# Swaps in a nanobody against a Crenobacter DUF697 protein

The target is a DUF697 domain-containing protein from Crenobacter.

Target sequence: MNVPVPLPDLDALRAECRAMVRRRAALSASVAVVPLPGVDVATDLTLLMELIPAITLRFGLTPQQIDGLPLEKQALVYGVVKKAGSLLIGRVVTQELLLTVLKKVGVRLTVKQVARFVPVLGQAAAAGLSYGAMVYLGHTHIEHCYRVARALREGHD

Starting nanobody, numbered sequentially rather than by an antibody scheme: QVQLVESGGGSVQAGGSLRLSCAASGNTSSILAMGWFRQAPGKEREGVAALVPAIDKPYYADSVKGRFTVSLDNAKNTVYLQMNSLKPEDTALYYCAALALVPDDGDDGLQIELYWGQGTQVTVSA

All structures are predicted, and all outcomes come from scoring their interfaces rather than from measurement.

## Candidate 1: A54W + Y59L + L110M

A54W + Y59L + L110M is computed to be strongly unfavorable against the starting design, which is the first baseline. In the baseline, CDR2 residue A54 rests on target Y131, Y59 on target Q123 and A124, and CDR3 residue L110 on target Y136. The candidate has no reliable pose. Tryptophan may crowd its site, but the three swaps cannot be judged separately.

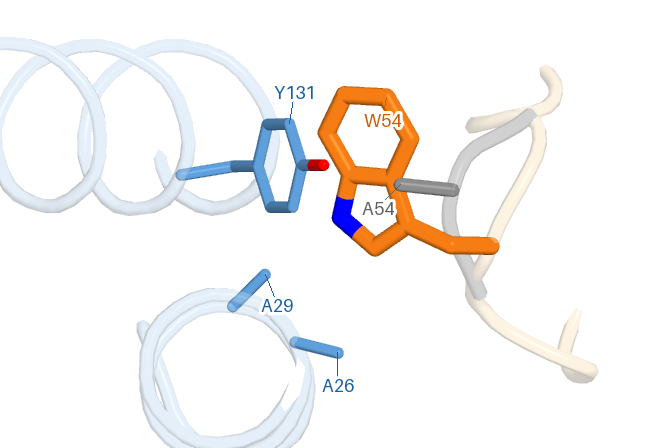
A54W is overlaid on the baseline pose near target A26, A29 and Y131, with the old side chain gray, the new one orange and target residues blue. The close-ups each come from a single predicted structure, whose polar contacts are dashed; only those that persist from model to model count as bonds in the text.

## Candidate 2: I55N + Y59R + G109K

I55N + Y59R + G109K is far inferior by the score. Binder I55 ordinarily covers target A26 and A29, while G109 grazes target R108 and Y136. No dependable complex emerges. Polar groups may suit the alanine surfaces under CDR2 poorly, and the lysine could repel target R108.

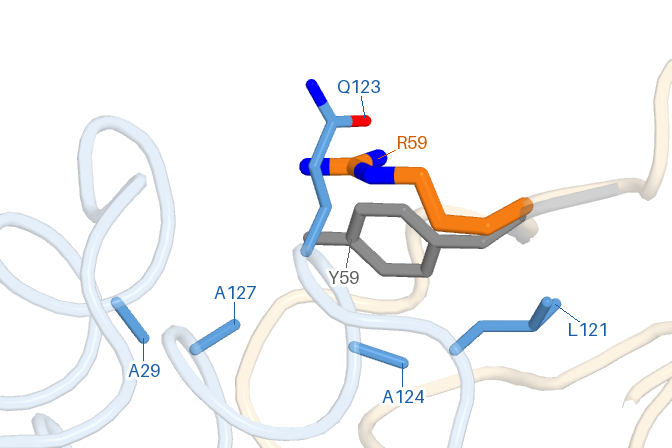
Y59R is overlaid on the baseline pose beside target A29, L121, Q123, A124 and A127.

## Candidate 3: Q111R

Q111R is computed to be neutral and is not kept. This CDR3 glutamine lies against target K112, whereas arginine only brushes target R108 and L109. Binder L99 gains contact with target F117, and binder L101 with target L109, which may offset the loss.

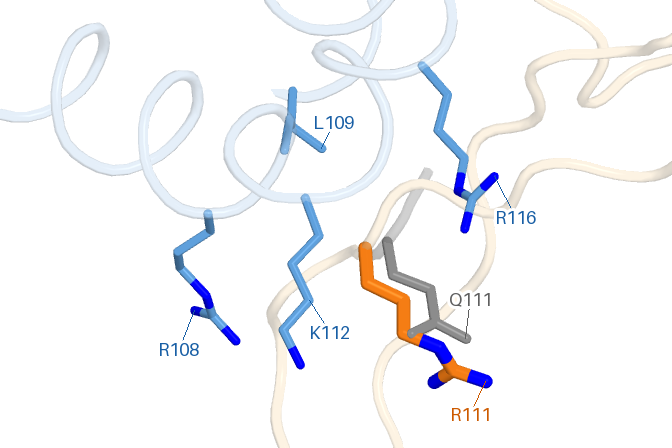
Q111R is shown with target R108, L109, K112 and R116.

## Candidate 4: I112V

I112V is expected to help and enters the baseline. In CDR3, isoleucine contacts target L109, Q113 and L129. Valine, one carbon smaller, keeps both leucines, gives up Q113 and adds a backbone hydrogen bond to target T110. The shorter side chain may let the loop settle while preserving its hydrophobic contacts.

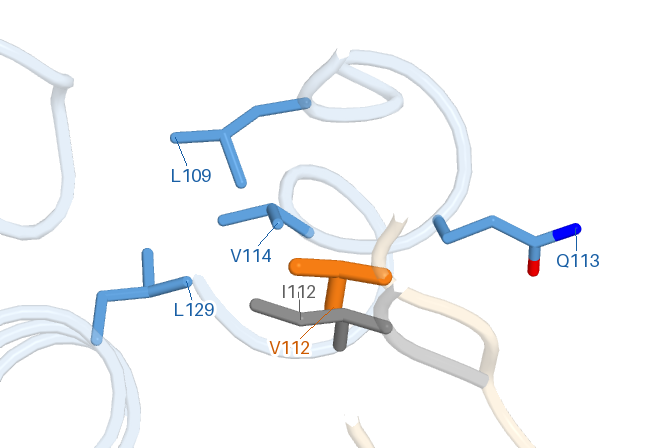
I112V is shown among target L109, Q113, V114 and L129.

## Candidate 5: I55P + K57G + D107S

I55P + K57G + D107S is expected to hurt severely. In the baseline, binder I55 covers target A26, A29 and S30, K57 skims that serine, and CDR3 residue D107 forms a salt bridge with target R108. The candidate cannot be placed with confidence. Proline and glycine could reshape CDR2, and serine lacks the charge for the bridge, but their shares are unknown.

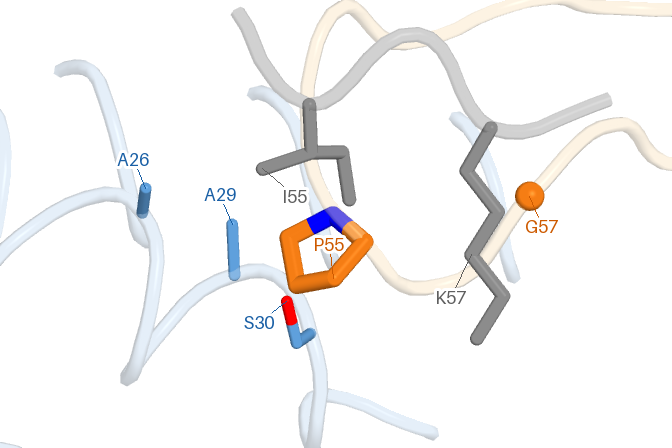
I55P and K57G are overlaid on the baseline pose near target A26, A29 and S30.

## Candidate 6: Y59L

On its own, Y59L is far inferior by the score. The binder's tyrosine lies against target Q123 and A124, and with leucine the pose becomes uncertain. A flat ring with a polar tip may fit this stretch of helix better than a branched aliphatic group. This swap alone could account for candidate 1, although its partners there are not cleared.

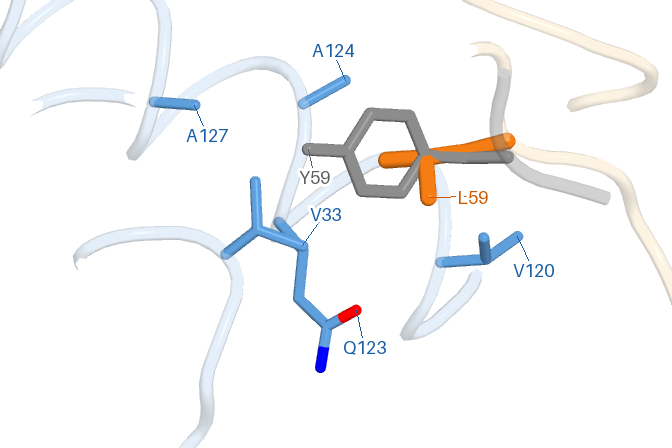
Y59L is shown with target V33, V120, Q123, A124 and A127.

## Candidate 7: D56N + L110A + Q111H

D56N + L110A + Q111H is computed to be favorable, and all three swaps are carried forward. CDR2 position 56 has no consistent target contact before or after. Binder L110 reaches target V105, A133 and Y136, while alanine keeps only Y136, and H111 lightly touches target R108 and L109.

Nearby, binder D104 gains a salt bridge to target R108, and G109 a backbone hydrogen bond to target Y136. CDR3 appears to trade bulk for polar contacts, though no single swap can take the credit.

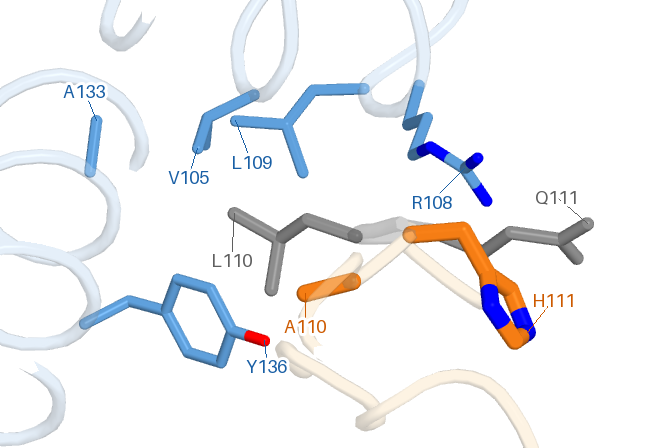
L110A and Q111H are shown with target V105, R108, L109, A133 and Y136.

## Candidate 8: A33P

A33P is expected to hurt. The CDR1 alanine hardly reaches target A124, while proline contacts both A124 and F117. Binder L99 and P103 also gain packing, but D107 loses its salt bridge to target R108. That loss, or proline's constrained backbone and missing amide hydrogen, may outweigh the added contact.

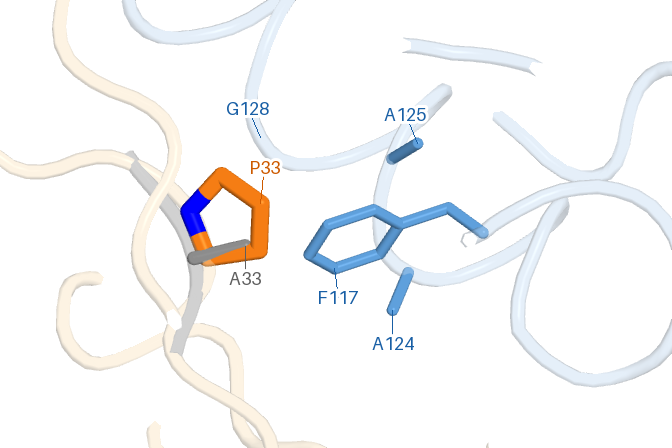
A33P is shown beside target F117, A124, A125 and G128.

## Candidate 9: L32K + L99K + D107T

L32K + L99K + D107T is computed to be highly unfavorable. In the baseline, L32 of CDR1 covers target G128, L129 and G132, and L99 of CDR3 meets target A125 and L129. The candidate has no trustworthy pose. Burying lysines against this nonpolar helix face is probably costly, and threonine also removes the charge that binder D107 pairs with target R108.

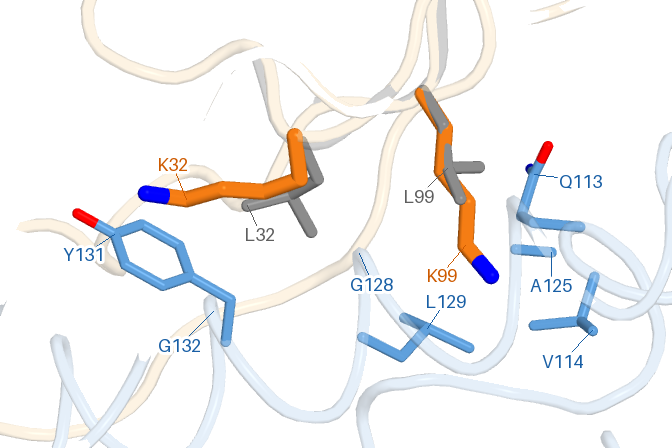
L32K and L99K are overlaid on the baseline pose near target A125, G128, L129 and G132.

## Candidate 10: A97F + D104N + A110R

By the score, A97F + D104N + A110R is much inferior. Binder A97, at the base of CDR3, has no regular target contact, whereas D104 pairs with target R108 and A110 rests on target Y136. The new arrangement is uncertain. Removing an acid and adding a base may be unwelcome near R108, and phenylalanine could disturb the nanobody's own packing.

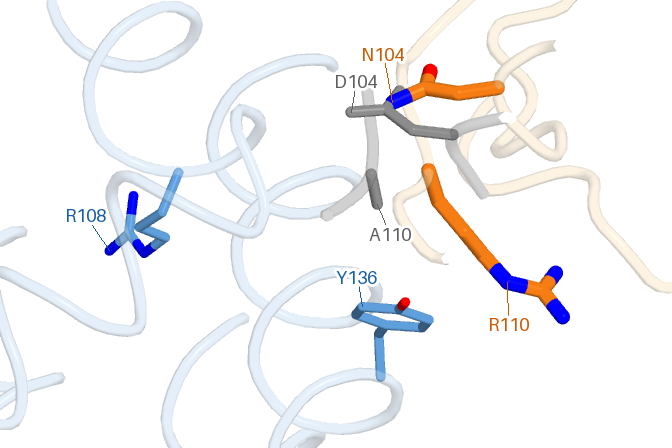
A110R and D104N are shown with target R108 and Y136.

## Candidate 11: V112A

V112A leaves the score about level, so valine stays. Alanine gives up the packing against target L109 and only skims target Q113 and L129. Meanwhile, binder I55 gains contact with target S30, and K57 hydrogen-bonds to that serine's backbone. These CDR2 gains may compensate.

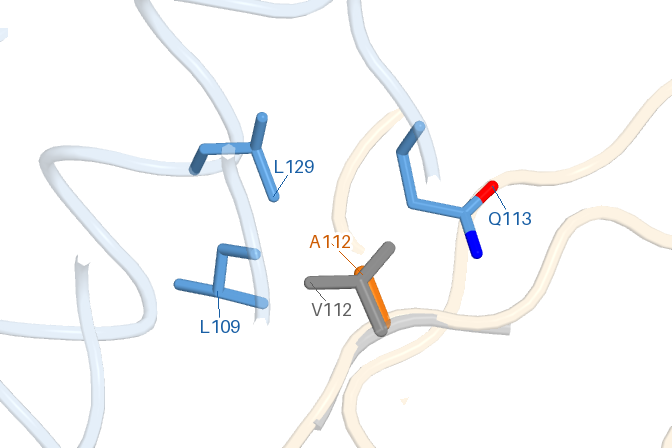
V112A is shown with target L109, Q113 and L129.

## Candidate 12: I55K + L101Y + L114F

I55K + L101Y + L114F is computed to be unfavorable. Lysine keeps target A26 and hydrogen-bonds to the backbone of target S28, but loses A29. In CDR3, L101 contacts target L109 and Y136, whereas tyrosine finds no stable partner. Position 114 meets target F117 with either side chain.

Binder V52 and V112 gain contacts, while L32 loses target G132. The lost nonpolar packing is a plausible cause, though no swap is isolated.

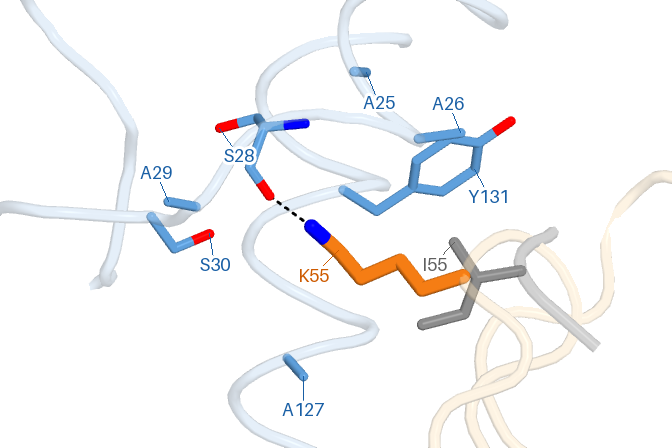
I55K is shown near target A26, S28, A29 and S30.

## Candidate 13: V52L + V112L + E113F

V52L + V112L + E113F is expected to hurt greatly. Leucine at CDR2 position 52 extends contact from target A124 to A127 and G128. Binder L112 keeps target L109, adds target V111 and L129, and forms a backbone hydrogen bond with target T110. Binder position 113 stays peripheral, grazing target K112 instead of Q113. Contacts mostly increase, so they do not explain the result.

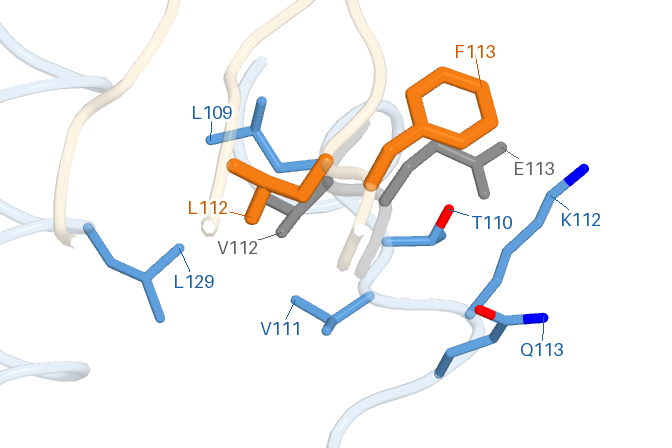
V112L and E113F are shown with target L109, T110, V111, K112, Q113 and L129.

## Candidate 14: L99V

L99V is inferior to the baseline by the score. Leucine contacts target A125 and L129, whereas valine meets L121 and A125 in a shifted pose. Binder A33, A50 and K57 pick up contacts, but L32 loses target G132. Valine seems too short to hold the original arrangement against target L129.

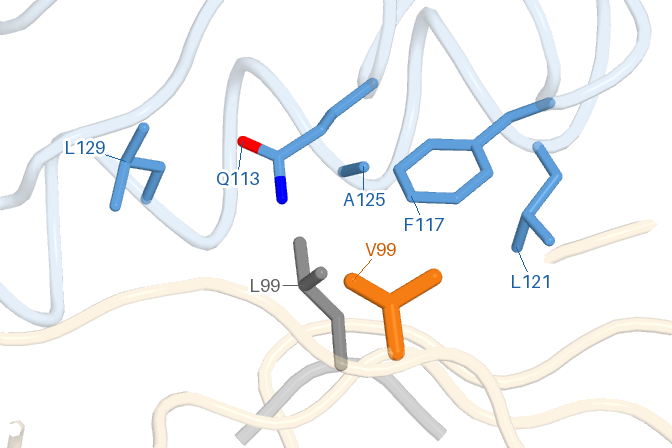
L99V is shown among target Q113, F117, L121, A125 and L129.

## Candidate 15: A33V

A33V is superior by the score and joins the baseline. Where alanine only grazes target A124, valine sits against both A124 and F117, and binder L99 also gains contact with F117. Proline reaches the same partners with the opposite outcome, which suggests that filling this space pays when the backbone is spared proline's constraints.

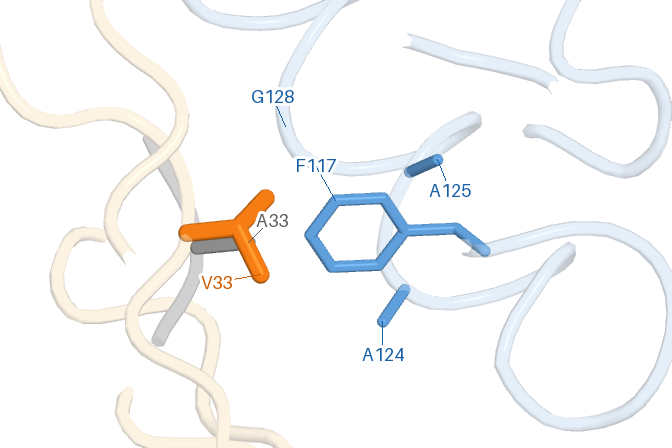
A33V is shown beside target F117, A124, A125 and G128.

## Candidate 16: Y59G

Y59G is computed to be unfavorable. The ring's packing against target Q123 and A124 disappears, leaving faint contact with target V120 and L121. Binder Y60 gains a backbone hydrogen bond to V120, and A50 and I55 add packing. However, binder L32 loses target G128, and V33 loses target A124. The tyrosine may therefore help seat CDR1 as well.

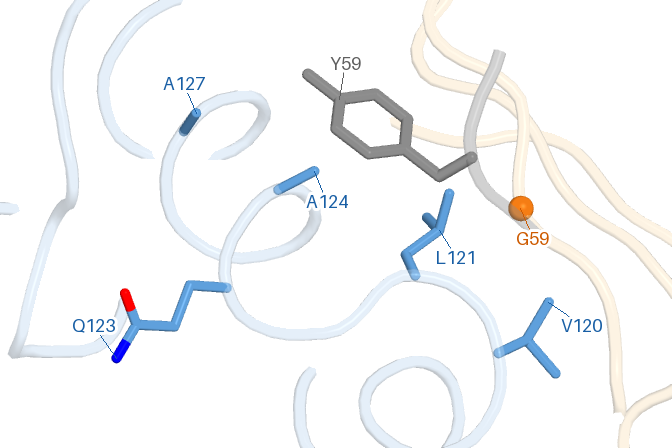
Y59G is shown with target V120, L121, Q123, A124 and A127.

## Candidate 17: L32I + Y59S + D104Q

L32I + Y59S + D104Q is far inferior by the score. Isoleucine keeps target G128 and L129 but misses G132, serine only brushes target L121 and A124, and glutamine loses the salt bridge to target R108. Binder V52 gains target G128, while V33 loses target A124. All three CDRs give up contacts, so the cost may be cumulative.

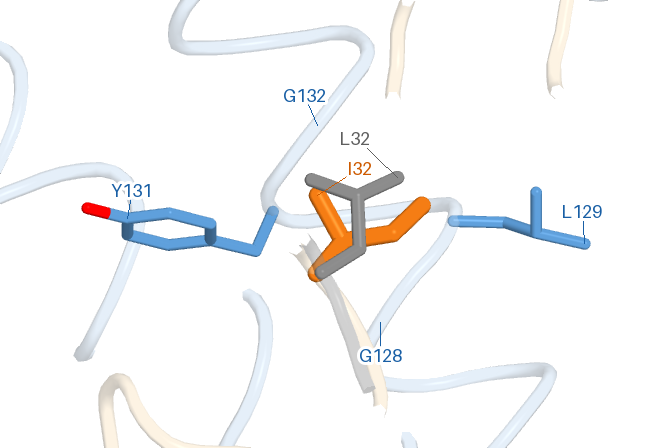
L32I is shown with target G128, L129, Y131 and G132.

## Candidate 18: L99V with V33 present

L99V, now on the baseline carrying A33V, is expected to hurt. Leucine here contacts target F117 and L129, whereas valine scarcely reaches F117. Binder V33 loses its own contact with that ring too. Valine misses target L129 in both backgrounds, supporting the inference that this position needs leucine's reach.

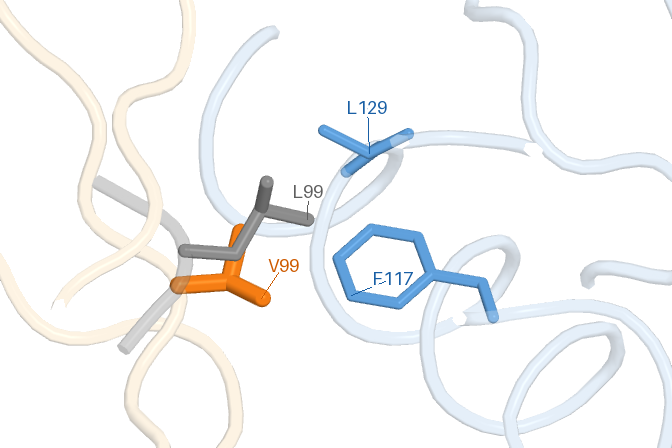
L99V is shown with target F117 and L129.

## The final design

The best design is candidate 15, which carries A33V + D56N + L110A + Q111H + I112V. It is far superior to the start by the score, and its interface is predicted with confidence.

Final sequence: QVQLVESGGGSVQAGGSLRLSCAASGNTSSILVMGWFRQAPGKEREGVAALVPAINKPYYADSVKGRFTVSLDNAKNTVYLQMNSLKPEDTALYYCAALALVPDDGDDGAHVELYWGQGTQVTVSA

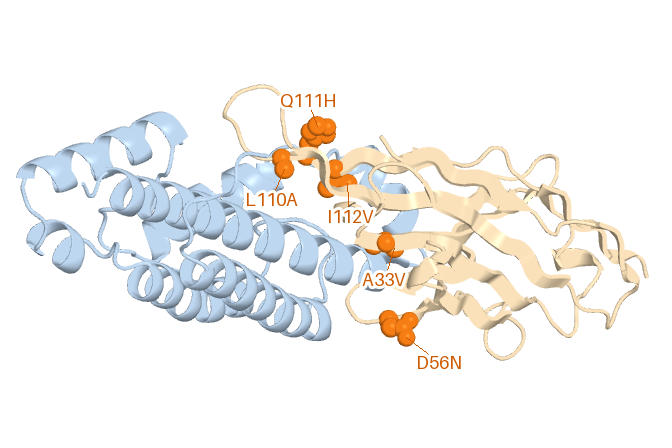
The final complex shows the target in pale blue and the binder in pale orange, with side chains that differ from the start as orange spheres.

## What this target wants from a binder

The predictions favor close nonpolar cover over target F117 and the helical surface from L121 to Y136. Binder L32, L99 and L101 supply leucine-length side chains, while V33 fills the space beside target F117 and A124. In CDR2, they favor keeping tyrosine at 59 against target Q123 and A124, with compact A50, V52 and A54 nearby and hydrophobic I55 on target A26 and A29. Binder L114 and framework residues F37 and W116 extend the interface around target R116 and F117.

Near the target's R108 and L109 loop, the favored CDR3 has an acid at 104 for the salt bridge and a modest side chain at 112, where valine is superior to isoleucine and about equal to alanine. Small G109 and A110 lie against target Y136, although A110 is supported only together with N56 and H111.

Single swaps argue against leucine or glycine at 59, valine at 99 and proline at 33. Combined swaps suggest, less directly, avoiding charges on the nonpolar face, loss of the acids near target R108, and added bulk merely for the sake of more contacts.